NusG is a bacterial transcription factor, and the site here poses a mixed problem. Much of it is greasy and aromatic, which rewards buried hydrophobic side chains. Its strands also offer backbone groups that want hydrogen-bond partners, and charged residues are scattered around the rim. The binder is a small protein with two helices and two strands, so it has to satisfy all three features at once.

Target, NusG: MENHDDSLEPEQAGGHLCHTPPGKEWYALYVQVNHEKEVVKRLEQKEVGCFLPLMETWSKRRDRRKKIQLPMFPGYVFVHVLRDSYVHLTVVKTPGALSLLHNSQGPLSIPSYQVENLRTMINSIQPLEIHPYLRQGDWVHVVRGPLAGCIGILNRVDPKKGRLIVSVDIIKKSVSVELDLEDVEPAIAPICM
Starting binder: SQKEWIEIFLSLLNTSKDLDEALIKFGKIMMRKQYPPEEDNEFTFYNPTKERFIRVRRRGRKQ

Predicted structure:
């Protein structure tokens, strides 16, 4: 992460990250396909840490919805829970959930050997261009549409639709506009100097 | 296979400091393993914990 500032403090508040002492670990939960979002909602209602990884992808060619958000792994949701058979049973009994991904020793949480191989592989990958991320409060540059060329502040994000609400200064007035994620890029805050 | 990719991502989740790091690493691995370096590639992921998008982009090397 290149812009290192106060984001580290929120990390303290989320003390359930994977490097905590023998506590929660990530597991893969197999669920009914196309029910991933419902299962996540039910798990959240039980206060179970969970994550449905979504990736922007192109729908069919010549479509009107060129980019949509789809599960990276259809039929799978990731849960962050204690290594505890009662907790695991509670997760699996969630409506729409089918089973935890497992091996001969039980639910698979950390492929120990693969961890070291992955770390080596990642460190050997030549540098790629990492795009800055977009979040509320970031400055963005509009690159397509009637407001192309403008700079504004991202007010709101709708990840399900890939839509953004951006405040843009136009003739000494700020307006909020709805833009697609693909129509903006990260920008540097305007300055007086 | 999907199972192998799930195991890779699960390993990243359990060894990264946060979801951003796991997603970035996963994008790097996908680009290395599944796409020729001549192609422009871009993946956009969402981190719900920080409520933000992360974009991993590689410009194709083909001039």
């Amino acid at each position: 992460m290149e812009n290192h500032d106060d984001s580290l403090e929120p990390e303290q508040a989320g003390g359930h990250l994977c490097h905590t002492p023998p506590g929660k670990e990530w597991y893969a939960l197999y669920v009914q396909v196309n029910h991933e979002k419902e299962v996540v909602k039910r798990l959240e209602q039980k206060e179970v840490g969970c994550f449905l990884p979504l990736m922007e992808t192109w729908s069919k060619r010549r479509d009107r919805r060129k980019k949509i958000q789809l599960p990276m792994f259809p039929g799978y949701v990731f849960v962050h829970v204690l290594r505890d058979s009662y907790v695991h049973l509670t997760v699996v009994k969630t409506p729409g959930a089918l089973s935890l991904l497992h091996n001969s020793q039980g639910p698979l949480s950390i492929p120990s050997y693969q961890v070291e191989n992955l770390r080596t592989m990642i460190n050997s990958i030549q540098p790629l261009e990492i795009h800055p991320y977009l979040r509320q409060g970031d400055w963005v540059h509009v690159v397509r549409g009637p407001l192309a060329g403008c700079i504004g502040i991202l007010n709101r994000v709708d990840p399900k639709k890939g839509r953004l609400i951006v405040s843009v200064d136009i003739i000494k007035k700020s307006v909020s506009v709805e833009l697609d994620l693909e129509d903006v890029e990260p920008a540097i805050a305007p300055i007086c100097m | 296979s999907q199972k192998e990719w799930i195991e890779i991502f699960l390993s990243l989740l359990n060894t990264s400091k946060d979801l951003d790091e796991a997603l970035i690493k996963f994008g790097k691995i996908m680009m290395r393993k599944q796409y020729p370096p001549e192609e422009d590639n871009e993946f956009t992921f969402y981190n719900p914990t920080k409520e933000r998008f992360i974009r991993v982009r590689r410009r194709g090397r083909k001039q």

In the starting model, binder helix 1 sets Phe9, Leu10 and Leu13 against target residues such as Trp26, Phe73 and Phe78. Helix 2 lies near target Met121, Ile122 and Ile125. The binder's strands pair backbone to backbone with target Glu56, Glu129, His131 and Leu134. Everything below is computed, not measured: the structures come from a prediction model, and each mutation's effect is a comparison of that model's interface scores. Each round is judged against the parent sequence, meaning the best design so far.

Round 1 is Asp20Met, near the start of binder helix 2. The predicted verdict on Asp20Met is much reduced binding, so the parent sequence stays. Asp20 has no steady target contact, and the model can't place the variant reliably. Contacts don't explain the loss; perhaps the acid matters to the binder's own fold.

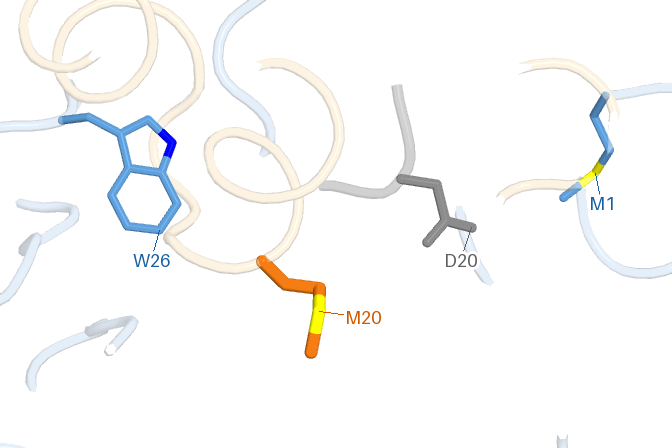
Close-up of Asp20Met laid onto the earlier design's pose, with the old side chain gray, the new one orange, and target residues Met1 and Trp26 blue. Here and below, any dashes link polar atoms that lie close in one sampled model; the discussion ignores those that don't recur across predictions.

Round 2 combines Leu13Trp/Phe26Leu/Phe45Val/Arg52Tyr. The variant's predicted grip on the target is far looser than before, and the parent sequence is kept. In the parent, Leu13 packs against target Trp26 and Phe78, Phe26 against Met72 and Phe73, and Phe45 against Met55 and Met72, while Arg52 hydrogen-bonds to Tyr133. No trustworthy pose emerges for the variant. Changing the size of three buried side chains may upset the packing, but the four mutations can't be separated.

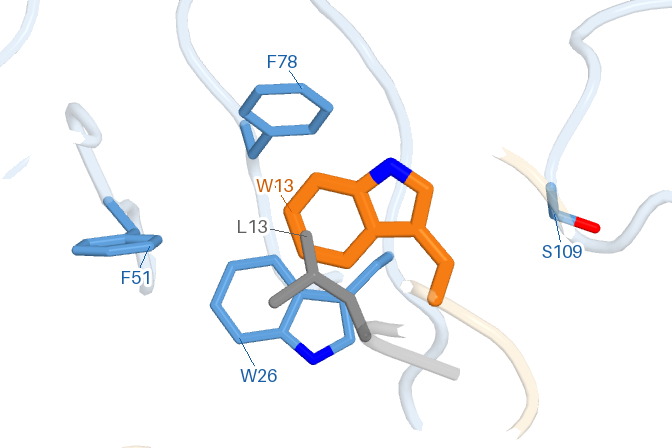
Close-up of Leu13Trp laid onto the earlier design's pose, with target residues Trp26, Phe51, Phe78 and Ser109.

Round 3 returns to helix 2 with Asp20Ala. By prediction it looks like a much worse binder than the running best, and it is dropped. As with methionine, the residue replaced has no steady target contact and the variant's placement is unreliable. Both replacements remove the negative charge, so that charge may be what matters, though the contacts can't show why.

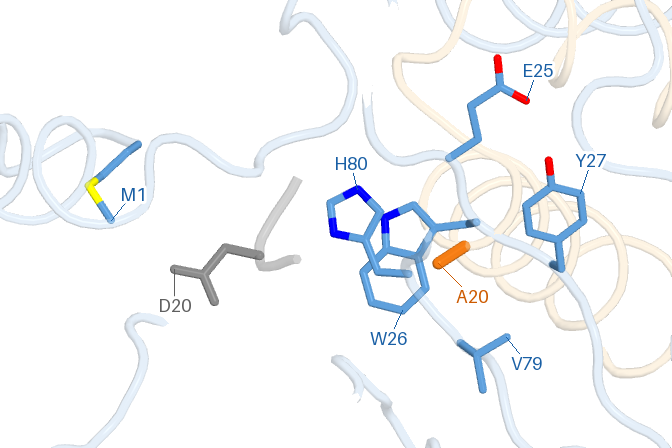
Close-up of Asp20Ala laid onto the earlier design's pose, with nearby target residues including Trp26, Tyr27 and His80.

Round 4 is Lys28Ile, on the same helix. Predicted annotation for the binder: Lys28Ile makes it bind the target better, and it joins the parent sequence. Lys28 lies along target Ile125, Leu128 and Ile130; Ile28 is listed against Leu128 only. Elsewhere, binder Glu42 gains a salt bridge with target Lys67. A likely reason is that isoleucine suits this greasy patch without burying a charge.

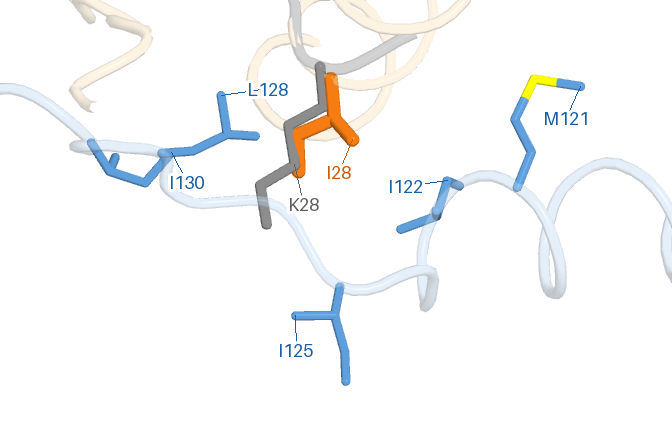
Close-up of Lys28Ile, with target residues Met121, Ile122, Ile125, Leu128 and Ile130.

Round 5 is Ser11Glu, on helix 1. The predicted verdict on Ser11Glu is reduced binding, so Ser11 stays. Serine touches only target Pro111. Glutamate reaches Pro111, Gln114, Val115 and Leu118, and its side chain hydrogen-bonds to the backbone of Val115. Even so, the Glu42 salt bridge and the packing of Met30 on target Met55 disappear. The new contacts may not repay the cost of putting a charge beside hydrophobic residues.

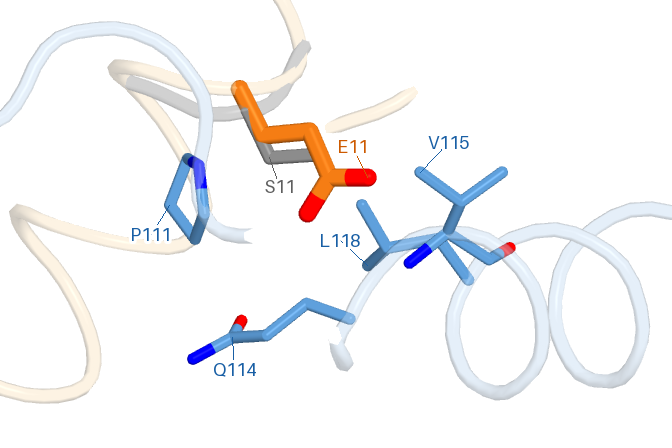
Close-up of Ser11Glu, with target residues Pro111, Gln114, Val115 and Leu118.

Round 6 is Ile28Leu/Asn47Tyr/Phe53Tyr/Arg55Pro. The variant's grip on the target is predicted to be looser than before, and the parent sequence stands. The pose shifts. Phe53 gives up its backbone pairing with target Leu134 and its packing on Val157, Pro159 and Leu181, and Tyr53 lies on Pro186 and Ala187 instead. Arg55 had paired by backbone with His131; Pro55 has no steady contact. Proline is poorly suited to strand pairing, which may contribute, but the four mutations arrive together.

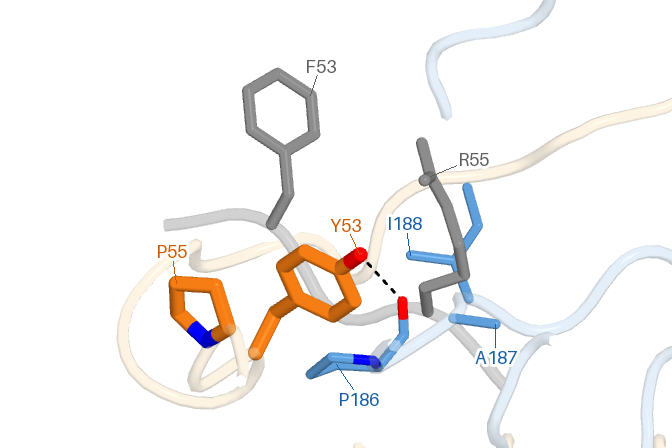
Close-up of Phe53Tyr and Arg55Pro, with the old binder laid onto the new pose and target residues Pro186, Ala187 and Ile188.

Round 7 is Ile6Val/Ser11Ala/Ile29Val/Arg32Glu, all on the helices. By prediction this variant looks like a better binder than the running best, and all four mutations are carried forward. Val6 keeps target Phe73, Tyr76 and Phe78. Ala11 lightly touches Pro111, Val115 and Leu118. Val29 adds Leu118 to Met121 and Ile122. Glu32 keeps Met121 but loses the arginine's side-chain hydrogen bond to that residue's backbone. Gln2 also gains packing on Phe73 and Tyr76. Small hydrophobic side chains seem to fit here, though no single mutation can take the credit.

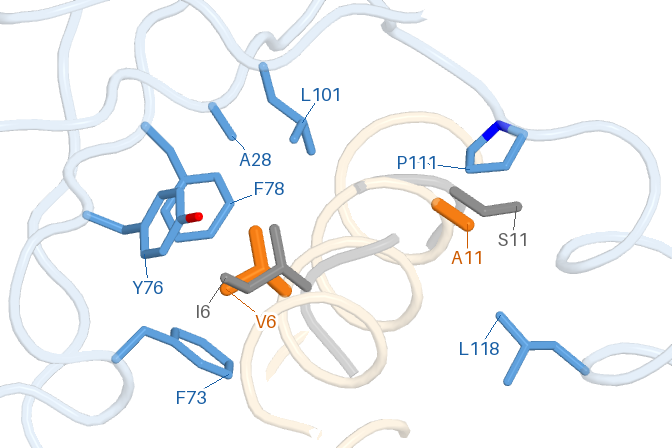
Close-up of Ile6Val and Ser11Ala, with target residues including Phe73, Tyr76, Phe78, Pro111 and Leu118.

Round 8 is Gln2Trp/Ile8Phe/Leu19Phe/Arg55Ile. Predicted annotation for the binder: this set makes it bind the target much worse, so none of it is kept. In the parent, Gln2 packs on target Phe73 and Tyr76 and its side chain hydrogen-bonds to the backbone of Pro74. Ile8 meets Leu118, Leu19 meets Trp26 and Phe51, and Arg55 pairs by backbone with His131. The variant has no dependable pose. Three larger aromatic side chains may simply be too bulky, but the set can't be untangled.

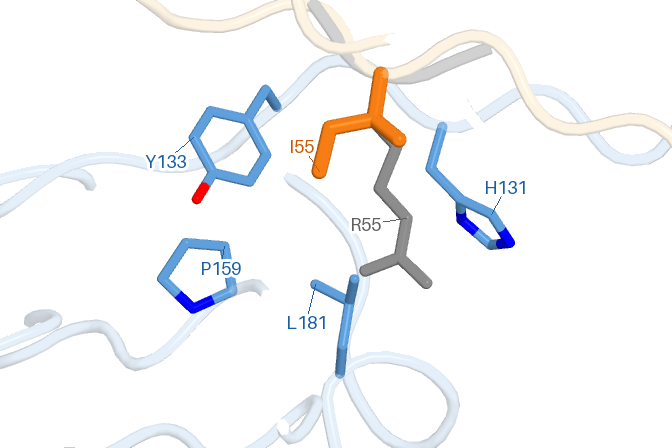
Close-up of Arg55Ile laid onto the earlier design's pose, with target residues His131, Tyr133, Pro159 and Leu181.

Round 9 is Thr44Glu/Phe45Ala/Tyr46Ile/Arg61Phe, mostly on binder strand 1. The predicted verdict on the set is strongly reduced binding, and the parent sequence remains. Thr44 pairs by backbone with target Glu56, Phe45 packs on Met55 and Met72, and Tyr46 pairs with Leu54 while packing on Gln69. The model gives no reliable placement for the replacements. One plausible problem is Glu44 facing target Glu56, like charge against like.

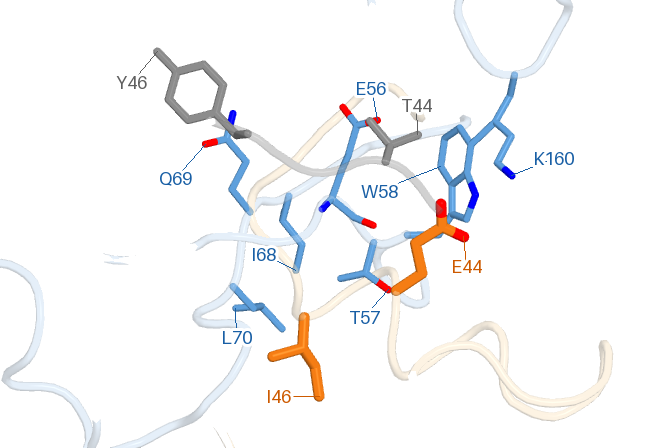
Close-up of Thr44Glu and Tyr46Ile laid onto the earlier design's pose, with target residues including Glu56, Gln69 and Lys160.

Round 10 is Gln2Val/Glu4Gln/Arg61Lys. The variant's predicted grip on the target is looser than before, and it is set aside. Val2 still packs on target Phe73 and Tyr76 but loses the hydrogen bond to the backbone of Pro74, which a valine side chain can't make. Gln4 only grazes Gln114, and residue 61 has no steady contact either way. The lost hydrogen bond is a reasonable suspect, not a proven one.

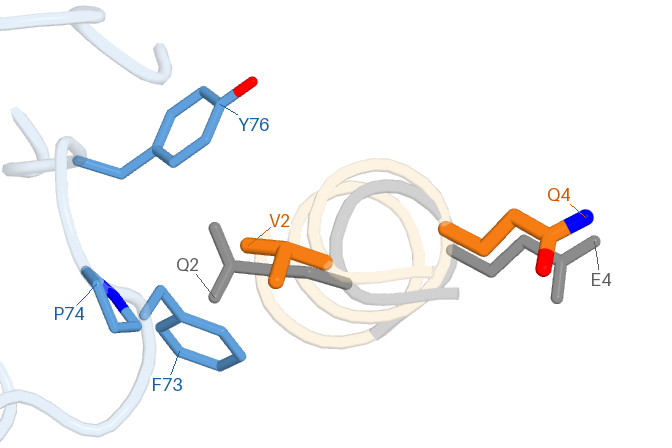
Close-up of Gln2Val and Glu4Gln, with target residues Phe73, Pro74 and Tyr76.

Round 11 is Tyr46Phe/Glu51Tyr/Arg58Lys. By prediction it looks like a far worse binder than the running best, so the parent sequence is unchanged. The binder settles in a different pose, and none of the three new residues has a steady target contact. Tyr46's backbone pairing with Leu54 is gone, as are the light touches of Glu51 on Arg135 and Arg58 on Leu128. The contacts don't reveal which mutation moves the binder.

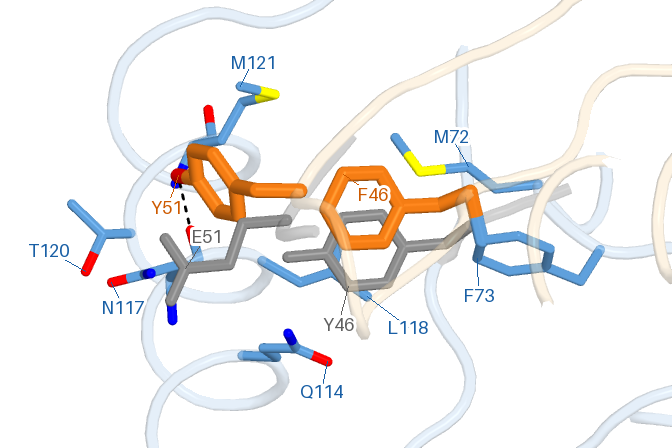
Close-up of Tyr46Phe and Glu51Tyr, with the old binder laid onto the new pose and target residues including Met72, Phe73, Leu118 and Met121.

Round 12 is Ile8Thr/Glu51Trp/Arg61Tyr. Predicted annotation for the binder: the set makes it bind the target much worse, and it is not kept. Ile8 packs on target Leu118, whereas Thr8 holds nothing steadily. Trp51 trades a faint touch on Arg135 for one on Pro127. The pose shifts too, costing Leu13 its contact with Phe51. Threonine is more polar than isoleucine, which may hurt beside Leu118, but its companions blur the cause.

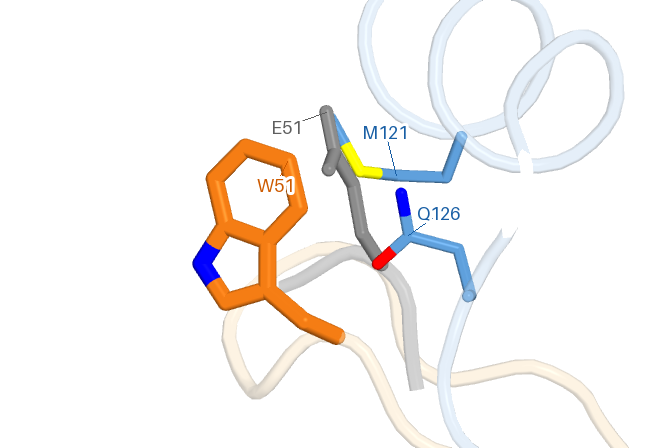
Close-up of Glu51Trp, with the old binder laid onto the new pose and target residues Met121 and Gln126.

Round 13 is Ile28Thr/Phe45Trp/Arg61Asn. The predicted verdict on this set is greatly reduced binding, and the parent sequence holds. Thr28 touches target Ile125 and Leu128, so contact there isn't lost. Trp45 keeps Met72 but gives up Met55, and Phe9, Leu13 and Leu23 each lose a contact nearby. The larger tryptophan may disturb this packed region, though the round doesn't isolate it.

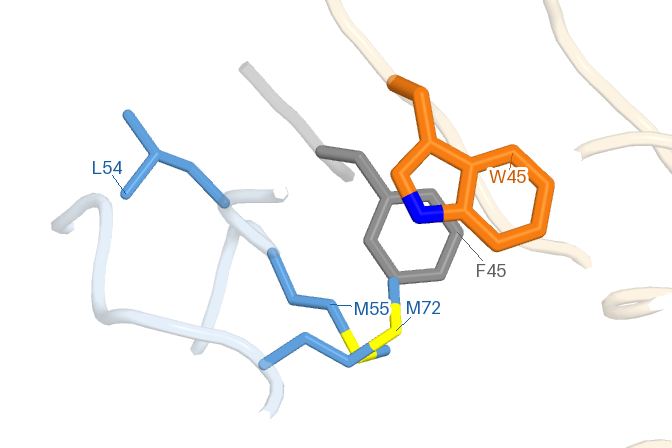
Close-up of Phe45Trp, with target residues Leu54, Met55 and Met72.

Round 14 is Glu42Gln, on strand 1. The variant's grip on the target is predicted to be looser than before, so Glu42 stays. Neither side chain has a steady target contact in this comparison. The losses lie elsewhere: Leu23 leaves Met72, and Tyr46 loses both its packing on Leu54 and its backbone pairing with it. The contacts don't say why removing this charge should have that effect.

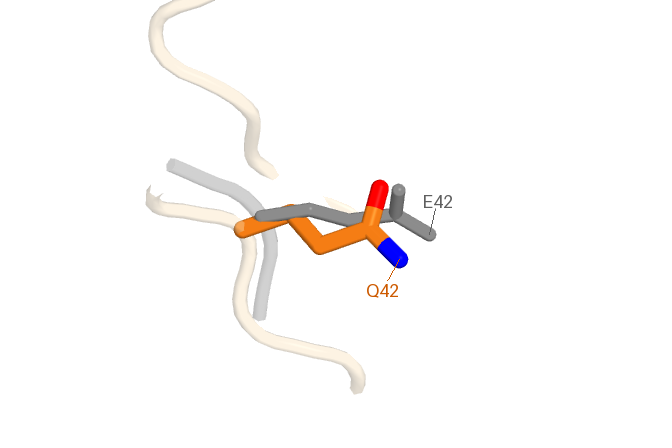
Close-up of Glu42Gln, with the old binder laid onto the new pose and no target residue near enough to be drawn.

Round 15 is Gln2Asp, on helix 1. By prediction it looks like a worse binder than the running best, and Gln2 is retained. Asp2 loses everything glutamine had: the packing on target Phe73 and Tyr76 and the side-chain hydrogen bond to the backbone of Pro74. Aspartate is shorter and charged, a likely handicap beside two aromatic residues.

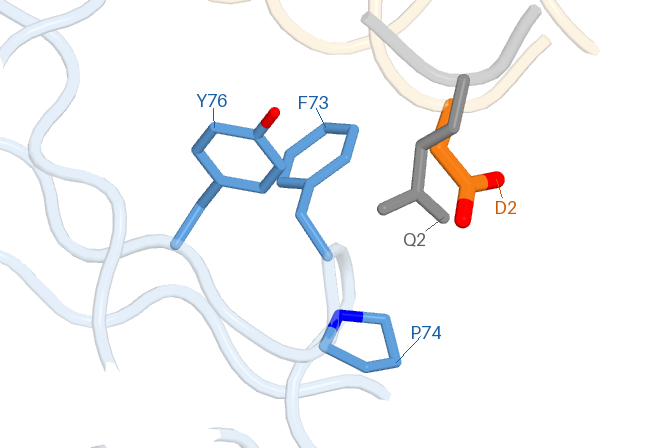
Close-up of Gln2Asp, with target residues Phe73, Pro74 and Tyr76.

Round 16 is Tyr46His/Pro48Ser/Arg52Val/Phe53Met. Predicted annotation for the binder: the set makes it bind the target much worse, and the parent sequence stays. Tyr46 pairs with target Leu54, Pro48 packs on Phe51 and Leu52, Arg52 brushes Arg135, and Phe53 contacts Gln69 and Tyr133. The variant can't be placed with confidence. Losing two aromatic anchors, at 46 and 53, may weaken the strands, but the round doesn't separate them.

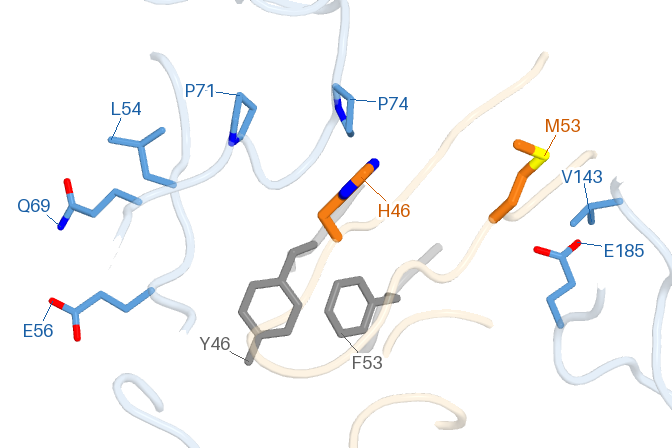
Close-up of Tyr46His and Phe53Met, with target residues including Leu54, Glu56, Gln69 and Pro74.

Round 17 is Leu19Ser/Asn41Val/Lys50Ser. The predicted verdict on the set is improved binding, and all three mutations enter the parent sequence. Ser19 keeps target Phe51 but drops Trp26. Residue 41 has no steady contact before or after. Ser50 gives up a faint touch on Arg135, while Thr49 gains Phe51 and Ile54 gains Tyr133. Taking a lysine away from a target arginine may ease repulsion, but the gain belongs to the set.

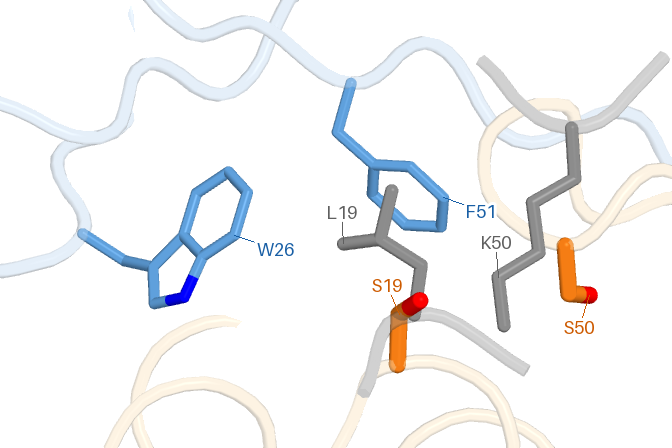
Close-up of Leu19Ser and Lys50Ser, with target residues Trp26 and Phe51.

That variant is the overall best, and its predicted binding is far better than the starting design's. It carries Ile6Val, Ser11Ala, Leu19Ser, Lys28Ile, Ile29Val, Arg32Glu, Asn41Val and Lys50Ser.

Final binder: SQKEWVEIFLALLNTSKDSDEALIKFGIVMMEKQYPPEEDVEFTFYNPTSERFIRVRRRGRKQ

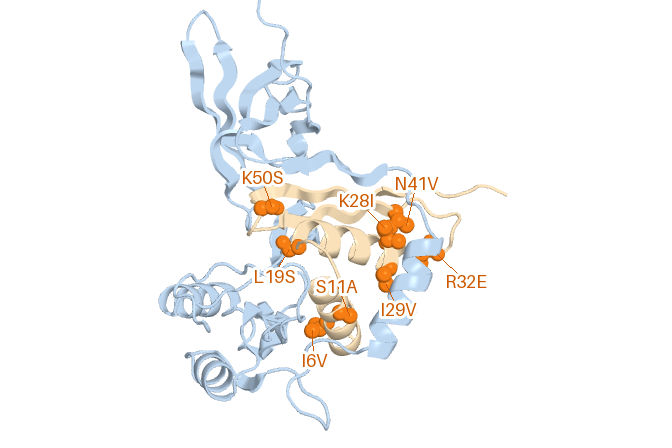
The whole final complex, with the target pale blue, the binder pale orange, and the side chains that differ from the start shown as orange spheres.

So what does this target want? The predictions favor a hydrophobic helix 1, with Phe9, Leu10 and Leu13 against target Trp26, Phe51, Phe73 and Phe78, and Ile8 on Leu118. Position 2 favors glutamine, which can both pack and hydrogen-bond: aspartate alone does worse, and valine does worse in company. At position 11, glutamate alone is unfavorable, while alanine appears in a winning set. At 28, isoleucine beats lysine on its own; leucine and threonine appear only in losing sets.

On the strands, the predictions favor keeping Thr44, Phe45, Tyr46, Phe53 and Arg55, which combine packing with backbone pairing. Every set that changes any of them loses, although none isolates a single position. Keep Asp20 and Glu42 as well, since each single replacement tried there scores worse even without a steady target contact to explain it. Above all, be wary of placing charge against the greasy patches, of oversized aromatics in packed spots, and of anything that disturbs the strand pairing.